Engineer: The target is an acyl-CoA thioesterase from Halobacteriales: MSADTYTYTIDVRFRDLDPRSHANHAVYISYCEQAKAALFEEVLTVSLADAPTVVRSLDIEYERAVTLGDRIEVAIGVGHLGRTSYALEYDLGVEDERVATARTMSVRLDSEGTPEPLPDSWRERLGPYHDEA

The starting minibinder is: GDDDDDVEEFYEAQELFDKLFEKALRKSKNGKARIHIDFDNAELYNPKSRKKLEKKARKLKKKNPSFLSSLSDEFMVLMFALKNALEKALSKSS

Folding the sequences together gives this model.
């Protein structure tokens, strides 16, 4: 618990649900992306929509279904902070119980689609969330 | 036409993801589905292709604001770009 985590709260909406009244499994990824966008705005002071970054891989493990009325707390930490790449680690919980975990690896790209170094400002601002492992 | 096709394509990608989840759950020893998707697809790295996906996502959200407004542009781009990766992941699971 030596690094900070960024937290963001999302209400499950009716349109998130499949016929069994559980959130669609792909929608969990949207919860992660919503929290990531908030982190970008509040911590990096950039809009994720304008950031030249792409996801290279996704790992997700599902623990429990979520349903209408649940309030999801998404906790984000930085798992890796490389030269052109970074990893975000997500813990999704409802009432202090884990419902899923996820990890993304992302790469910053230039206008030609070639990996380029993370800005110094990103390293400085993401550093507090990165547990040096 | 094209707008309807884009909505269908988006939902098809979500259905493929659900199939991947069901396969992962069936193979799970502990009842917890785990999914890995590798997006090393030139489509996301190619600026022209990425711009097309971004335009597609924005157009779809504009046409369906109450339905898709909670989804990020990045998530929608990801779902459009990853159809092949999802199909490949499903075939490797068989």
């Amino acid at each position: 618990m030596s690094a900070d985590t960024y937290t963001y709260t999302i209400d499950v909406r009716f349109r998130d649900l499949d016929p069994r009244s559980h959130a669609n499994h792909a929608v969990y990824i949207s919860y992660c992306e919503q929290a990531k966008a908030a982190l970008f705005e509040e911590v990096l002071t950039v809009s994720l929509a304008d950031a030249p970054t792409v996801v290279r891989s996704l790992d997700i493990e599902y623990e429990r279904a979520v349903t209408l009325g649940d309030r999801i707390e998404v906790a984000i930490g930085v798992g890796h902070l490389g030269r052109t790449s970074y990893a975000l680690e997500y813990d999704l919980g409802v009432e202090d119980e884990r419902v899923a975990t996820a990890r993304t690896m992302s790469v910053r790209l230039d206008s030609e689609g070639t990996p380029e170094p993370l800005p110094d400002s990103w390293r400085e601002r993401l550093g507090p969330y990165h547990d040096e492992a | 036409g094209d707008d309807d096709d884009d909505v269908e394509e988006f939902y098809e990608a979500q259905e493929l993801f659900d199939k991947l989840f069901e396969k992962a759950l069936r193979k799970s020893k502990n009842g917890k589905a785990r999914i890995h998707i590798d997006f090393d697809n030139a489509e996301l790295y190619n600026p022209k292709s990425r711009k097309k996906l971004e335009k597609k996502a924005r157009k779809l959200k504009k046409k369906n604001p109450s339905f898709l407004s909670s989804l990020s542009d990045e998530f929608m781009v990801l779902m459009f770009a990853l159809k092949n990766a999802l199909e490949k992941a499903l075939s490797k699971s068989s």

Analyst: All structures and binding outcomes here are computed predictions, not measurements.

Engineer: In the binder, A33 and I37 form backbone hydrogen bonds with target Y62 and L58, while L71 grazes target S30 and L78 grazes target I29 and V55. Does A33S/I37V/L71M/L78Q outperform the starting design?

Analyst: No, it is predicted to underperform. Both backbone bonds persist and binder Q78 hydrogen-bonds to target E33, but binder P47 loses contact with target G113. These contacts don't single out a culprit.

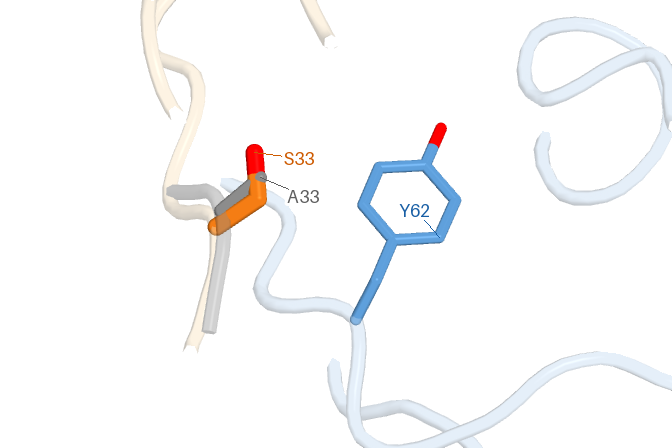
Binder mutation A33S beside target Y62, with the old side chain gray, the new one orange and target residues blue. Only one of the repeated predictions is pictured each time, with dashes for its possible hydrogen bonds; the text counts only contacts that most of the models share.

Engineer: Binder F21 rests against target H25 and Y62, and binder L71 brushes target S30. Does F21L/L71T weaken or strengthen the grip?

Analyst: Neither, the predicted grip is essentially unchanged, so the start remains the running best. Binder L21 keeps both partners, suggesting that a ring is unnecessary there, and T71 just reaches target R15.

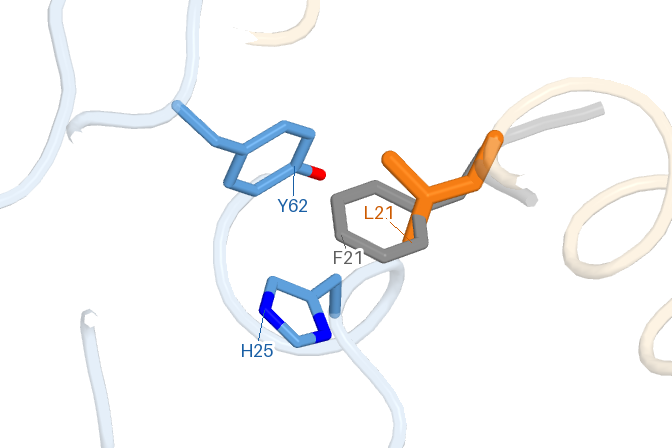
F21L beside target H25 and Y62.

Engineer: Binder D18 and H36 hydrogen-bond to target H25 and D59, and binder A33 and F67 bond through their backbones to target Y62 and R15. Would D18A/A33L/H36Y/F67L leave binding unaffected?

Analyst: No, predicted binding drops sharply. The variant cannot be placed reliably on the target, so there are no new contacts to explain the drop.

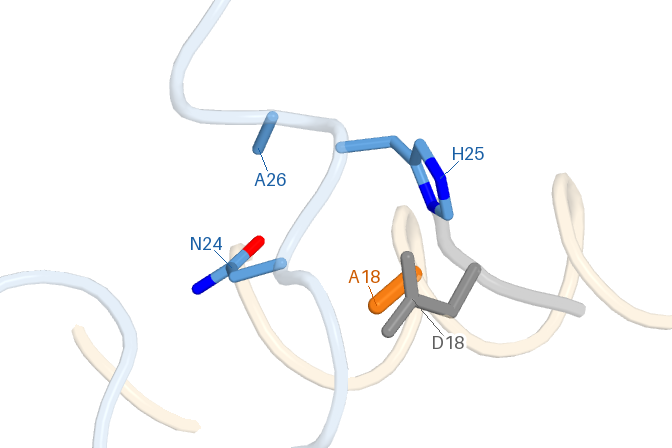
D18A with target N24, H25 and A26.

Engineer: Binder A33 pairs with target Y62 and R34 lies against target E61. Binder R50 skims target V54 and L109, and E74 skims target E33 and L48. Is A33S/R34E/R50N/E74Q a gain, loss or wash?

Analyst: A predicted loss. Binder E34 stays against target E61, N50 has no lasting contact, and F39 loses target L58. Placing an acid beside an acid may contribute, though that change isn't isolated.

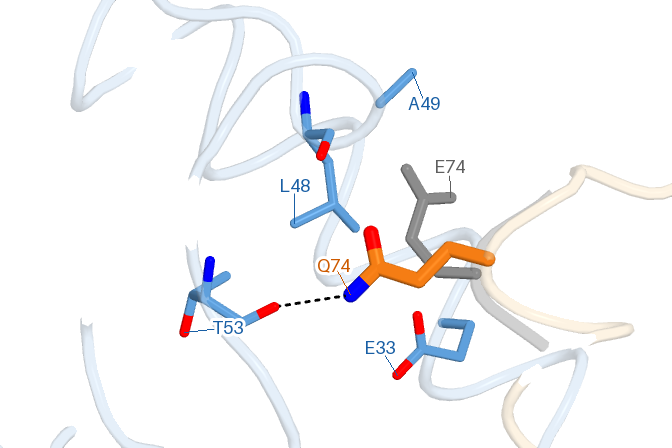
E74Q with target E33, L48, A49 and T53.

Engineer: Binder L71 has only faint contact with target S30, as binder E74 does with target E33 and L48. What's the verdict on L71E/E74S?

Analyst: Favorable: predicted binding improves, and this becomes the running best. Binder E71 hydrogen-bonds to target S30, S74 to target E33, and S70 to target R15, while R50 settles against target V54. The pair probably helps by supplying polar partners for this target helix and removing a negative charge near target E33.

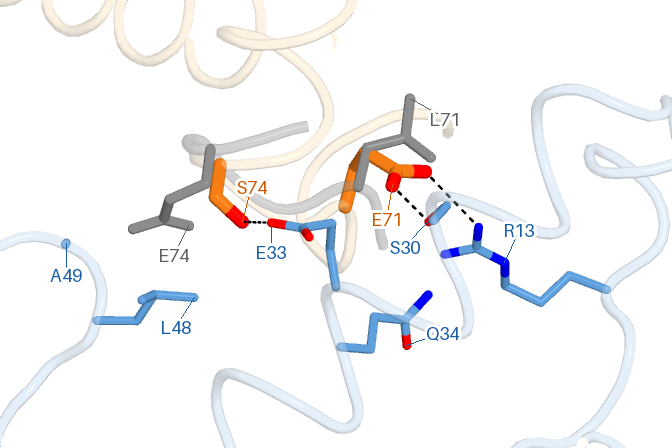
E74S and L71E with target R13, S30, E33, Q34, L48 and A49.

Engineer: On the binder's strand, R34 now forms a salt bridge with target E61, and I35 pairs with the backbone of target I60. Does R34Y/I35M outperform the running best?

Analyst: No, they are predicted to perform alike, so neither mutation is kept. Binder Y34 touches and hydrogen-bonds to target D59, perhaps offsetting the lost salt bridge. Binder M35 preserves the backbone pairing.

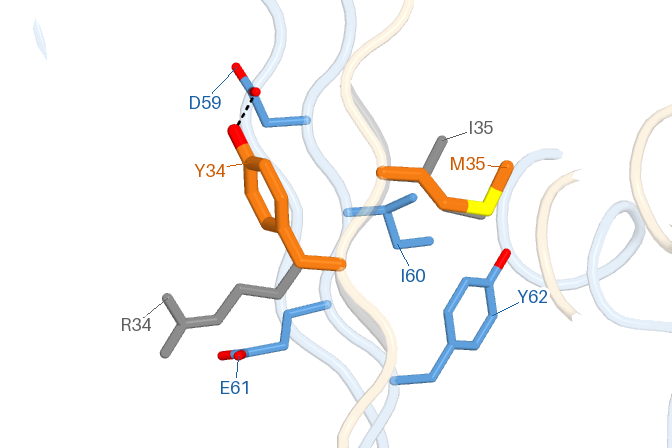
I35M and R34Y along target D59, I60, E61 and Y62.

Engineer: F21G/R34G removes the binder ring against target H25 and Y62 and the arginine paired with target E61. Is the grip weaker or stronger?

Analyst: Weaker, in the prediction. Binder G21 hardly reaches target H25, and G34 only grazes target I60 and E61. Binder D18, E22 and I35 gain contacts, apparently without compensating. Glycine may also loosen the helix and strand that carry these positions.

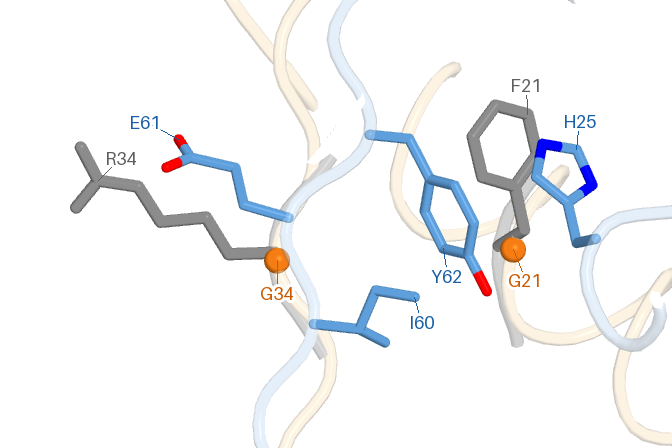
R34G and F21G with target H25, I60, E61 and Y62.

Engineer: Binder F21 covers target H25 and Y62, and S74 hydrogen-bonds to target E33. Is it true that F21K/S74E leaves binding unaffected?

Analyst: No, binding is expected to fall steeply. Binder K21 keeps both contacts and adds a hydrogen bond to target H25, but E74 puts negative charge beside target E33, and R50 loses its hold on target V54. Repulsion and the cost of partly burying a lysine are both plausible causes.

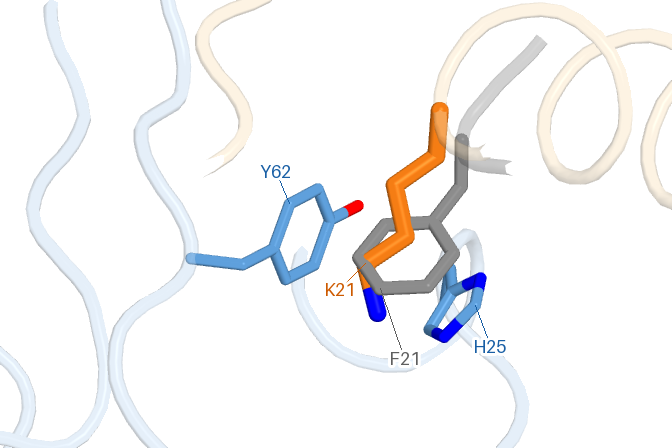
F21K beside target H25 and Y62.

Engineer: Binder Q14 touches target A26, K32 touches target E61 and salt-bridges to target E63, A33 pairs with target Y62, and E71 bonds to target S30. Quick check on Q14I/K32R/A33D/E71F: gain, loss or wash?

Analyst: A large predicted loss, although binder R32 bridges to both glutamates. Binder I14 and F71 scarcely reach their former partners, and D33 lies against target Y62 with its backbone bond intact. Losing the bond to target S30 and adding an acid near an acidic strand may outweigh the added salt bridge.

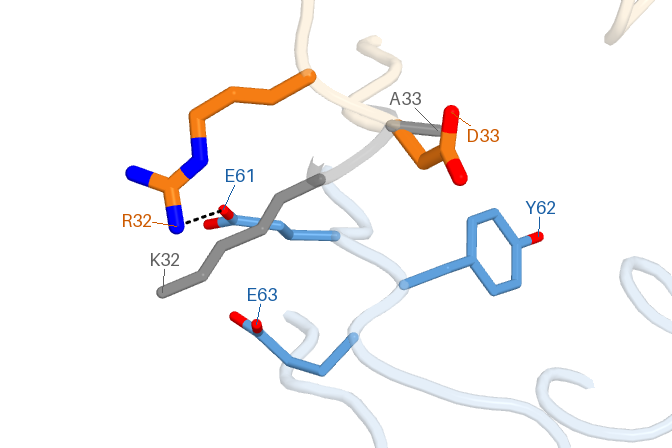
K32R and A33D with target E61, Y62 and E63.

Engineer: Binder F17, in the first helix, nestles among target H25, A26, I29 and Y62. On the binder's strand, H36 bonds to target D59, I37 pairs with target L58, and D38 brushes target R56 and S57. What's the verdict on F17T/H36F/I37V/D38S?

Analyst: Unfavorable, with much weaker predicted binding. Binder T17 retains only target A26, while F36 lies across target S57 and D59 and V37 keeps the backbone bond. Threonine probably cannot fill the space left by the ring, though the other mutations may contribute.

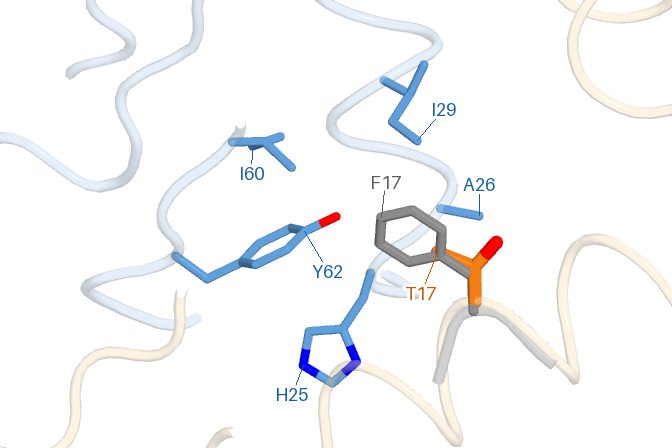
F17T with target H25, A26, I29, I60 and Y62.

Engineer: Binder I37 pairs with target L58, and binder R50 leans on target V54. Does I37E/R50H outperform the running best?

Analyst: No, it is predicted to underperform. Binder E37 keeps the backbone bond, but H50 only skims target V54, Y45 loses target L109, and E71 loses its bond to target S30. A charge may be poorly suited beside nonpolar target L58, and histidine lacks arginine's reach.

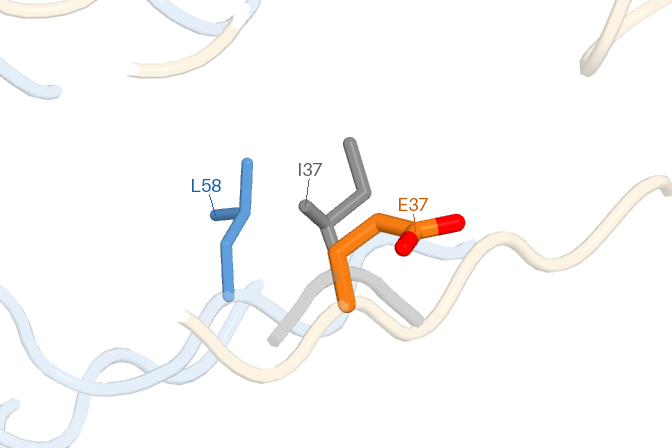
I37E beside target L58.

Engineer: Binder A33 and F67 make backbone bonds to target Y62 and R15, L44 touches target V54, and S74 bonds to target E33. Does A33H/L44F/F67E/S74R weaken or strengthen the grip?

Analyst: It greatly weakens the modelled grip. The first three positions keep their partners, and binder H33 adds contact with target Y62. Binder R74 bonds to the backbone of target L48 instead of target E33, while K32 loses target E63 and E71 loses its bond to target S30. The larger side chains may disturb these polar pairings.

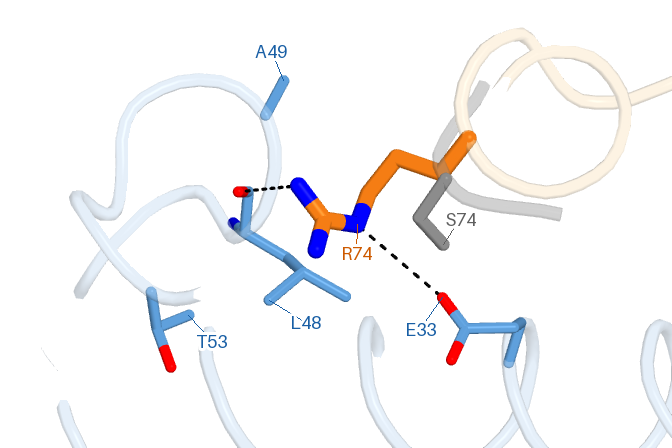
S74R with target E33, L48, A49 and T53.

Engineer: Binder Q14 sits against target A26, and A33 pairs with target Y62. Would Q14K/A33S leave binding unaffected?

Analyst: No, predicted binding drops. Binder K14 touches target N24 as well as A26, and binder S33 keeps the backbone bond, so the contacts don't explain it. A33S has appeared in other losing variants, but never alone.

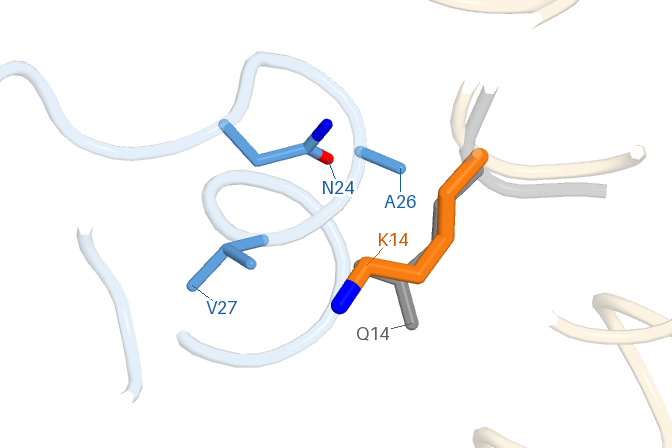
Q14K with target N24, A26 and V27.

Engineer: Binder F21 meets target H25 and Y62, H36 bonds to target D59, and D38 grazes target R56 and S57. Binder F75, in the third helix, lies along target A26, I29, S30 and E33. Is F21M/H36F/D38T/F75Y a gain, loss or wash?

Analyst: A predicted gain, and the new running best. Binder Y75 keeps its contacts and adds a hydrogen bond to the backbone of target A26. Binder M21 retains both partners, L25 gains target H25, F36 spreads over target S57 and D59, and T38 stays peripheral. The tyrosine hydroxyl may help by adding a bond without sacrificing packing, but no mutation can be credited alone.

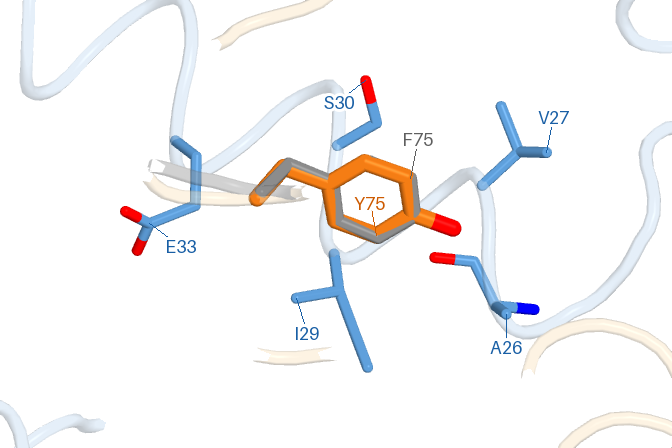
F75Y with target A26, V27, I29, S30 and E33.

Engineer: Binder M21 now rests on target H25 and Y62, and binder A33 pairs with that tyrosine's backbone. What's the verdict on M21Y/A33P?

Analyst: Neutral. Predicted binding is about the same, so the running best stands. Binder Y21 keeps both contacts, and P33 touches target Y62 and retains the backbone bond, presumably through its carbonyl, since proline has no amide hydrogen. Binder L25 loses its contacts, possibly balanced by gains at binder Q14, K32 and M79.

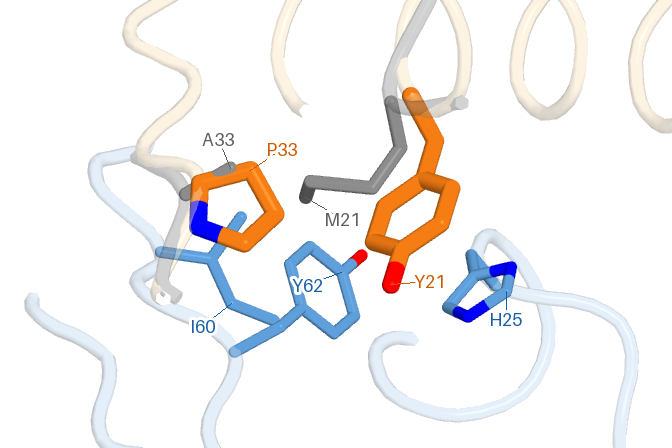
M21Y and A33P with target H25, I60 and Y62.

Engineer: Binder K32 forms a salt bridge with target E63, and I35 pairs with target I60. Does K32R/I35E outperform the running best?

Analyst: No, it is predicted to underperform by a wide margin. Binder R32 bridges to target E61 instead, E35 keeps the backbone bond, and binder D18 trades a hydrogen bond to target H25 for one to the backbone of target A26. An acid probably fits poorly beside nonpolar target I60 and its acidic neighbors, although the arginine may share the blame.

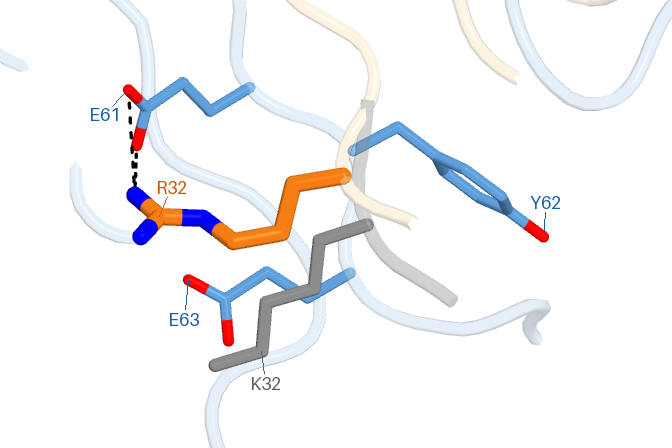
K32R with target E61, Y62 and E63.

Engineer: Which design is best overall?

Analyst: The one carrying L71E/E74S and F21M/H36F/D38T/F75Y, predicted to bind far better than the start: GDDDDDVEEFYEAQELFDKLMEKALRKSKNGKARIFITFDNAELYNPKSRKKLEKKARKLKKKNPSFLSSESDSYMVLMFALKNALEKALSKSS

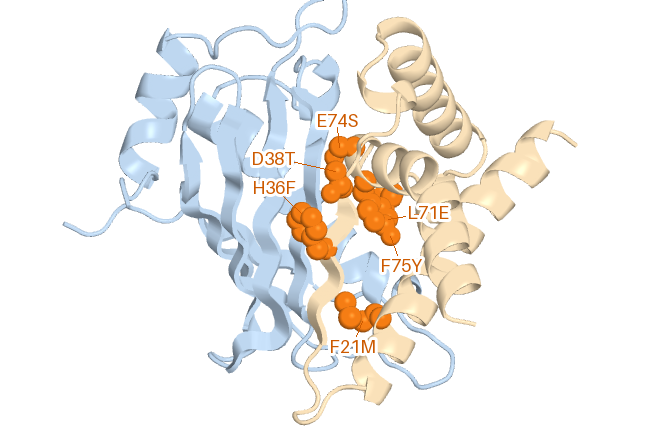
The final complex, with the target pale blue, the binder pale orange and side chains that differ from the start as orange spheres.

Engineer: What does this target want from a binder?

Analyst: The predictions favor backbone pairing from binder 33, 35, 37 and 39 to target Y62, I60, L58 and R56, alongside nonpolar cover for target H25, A26, I29 and Y62. That suggests a large ring at binder 17, methionine, leucine or an aromatic at 21, and tyrosine at 75. The best design also lays binder F36 and F39 along the target strand, and binder Y45 and R50 against target V54.

Around this core, the predictions favor binder K32 near target E63, binder E71 bonding to target S30, and a small, neutral hydrogen-bond donor at binder 74 facing target E33. They disfavor acids at binder 33, 34, 35 and 37, charged residues at 74, glycine or lysine at 21, and a small residue at 17. At binder 33, only alanine and proline appear without a predicted loss. Because every variant combines mutations, each of these preferences remains an inference.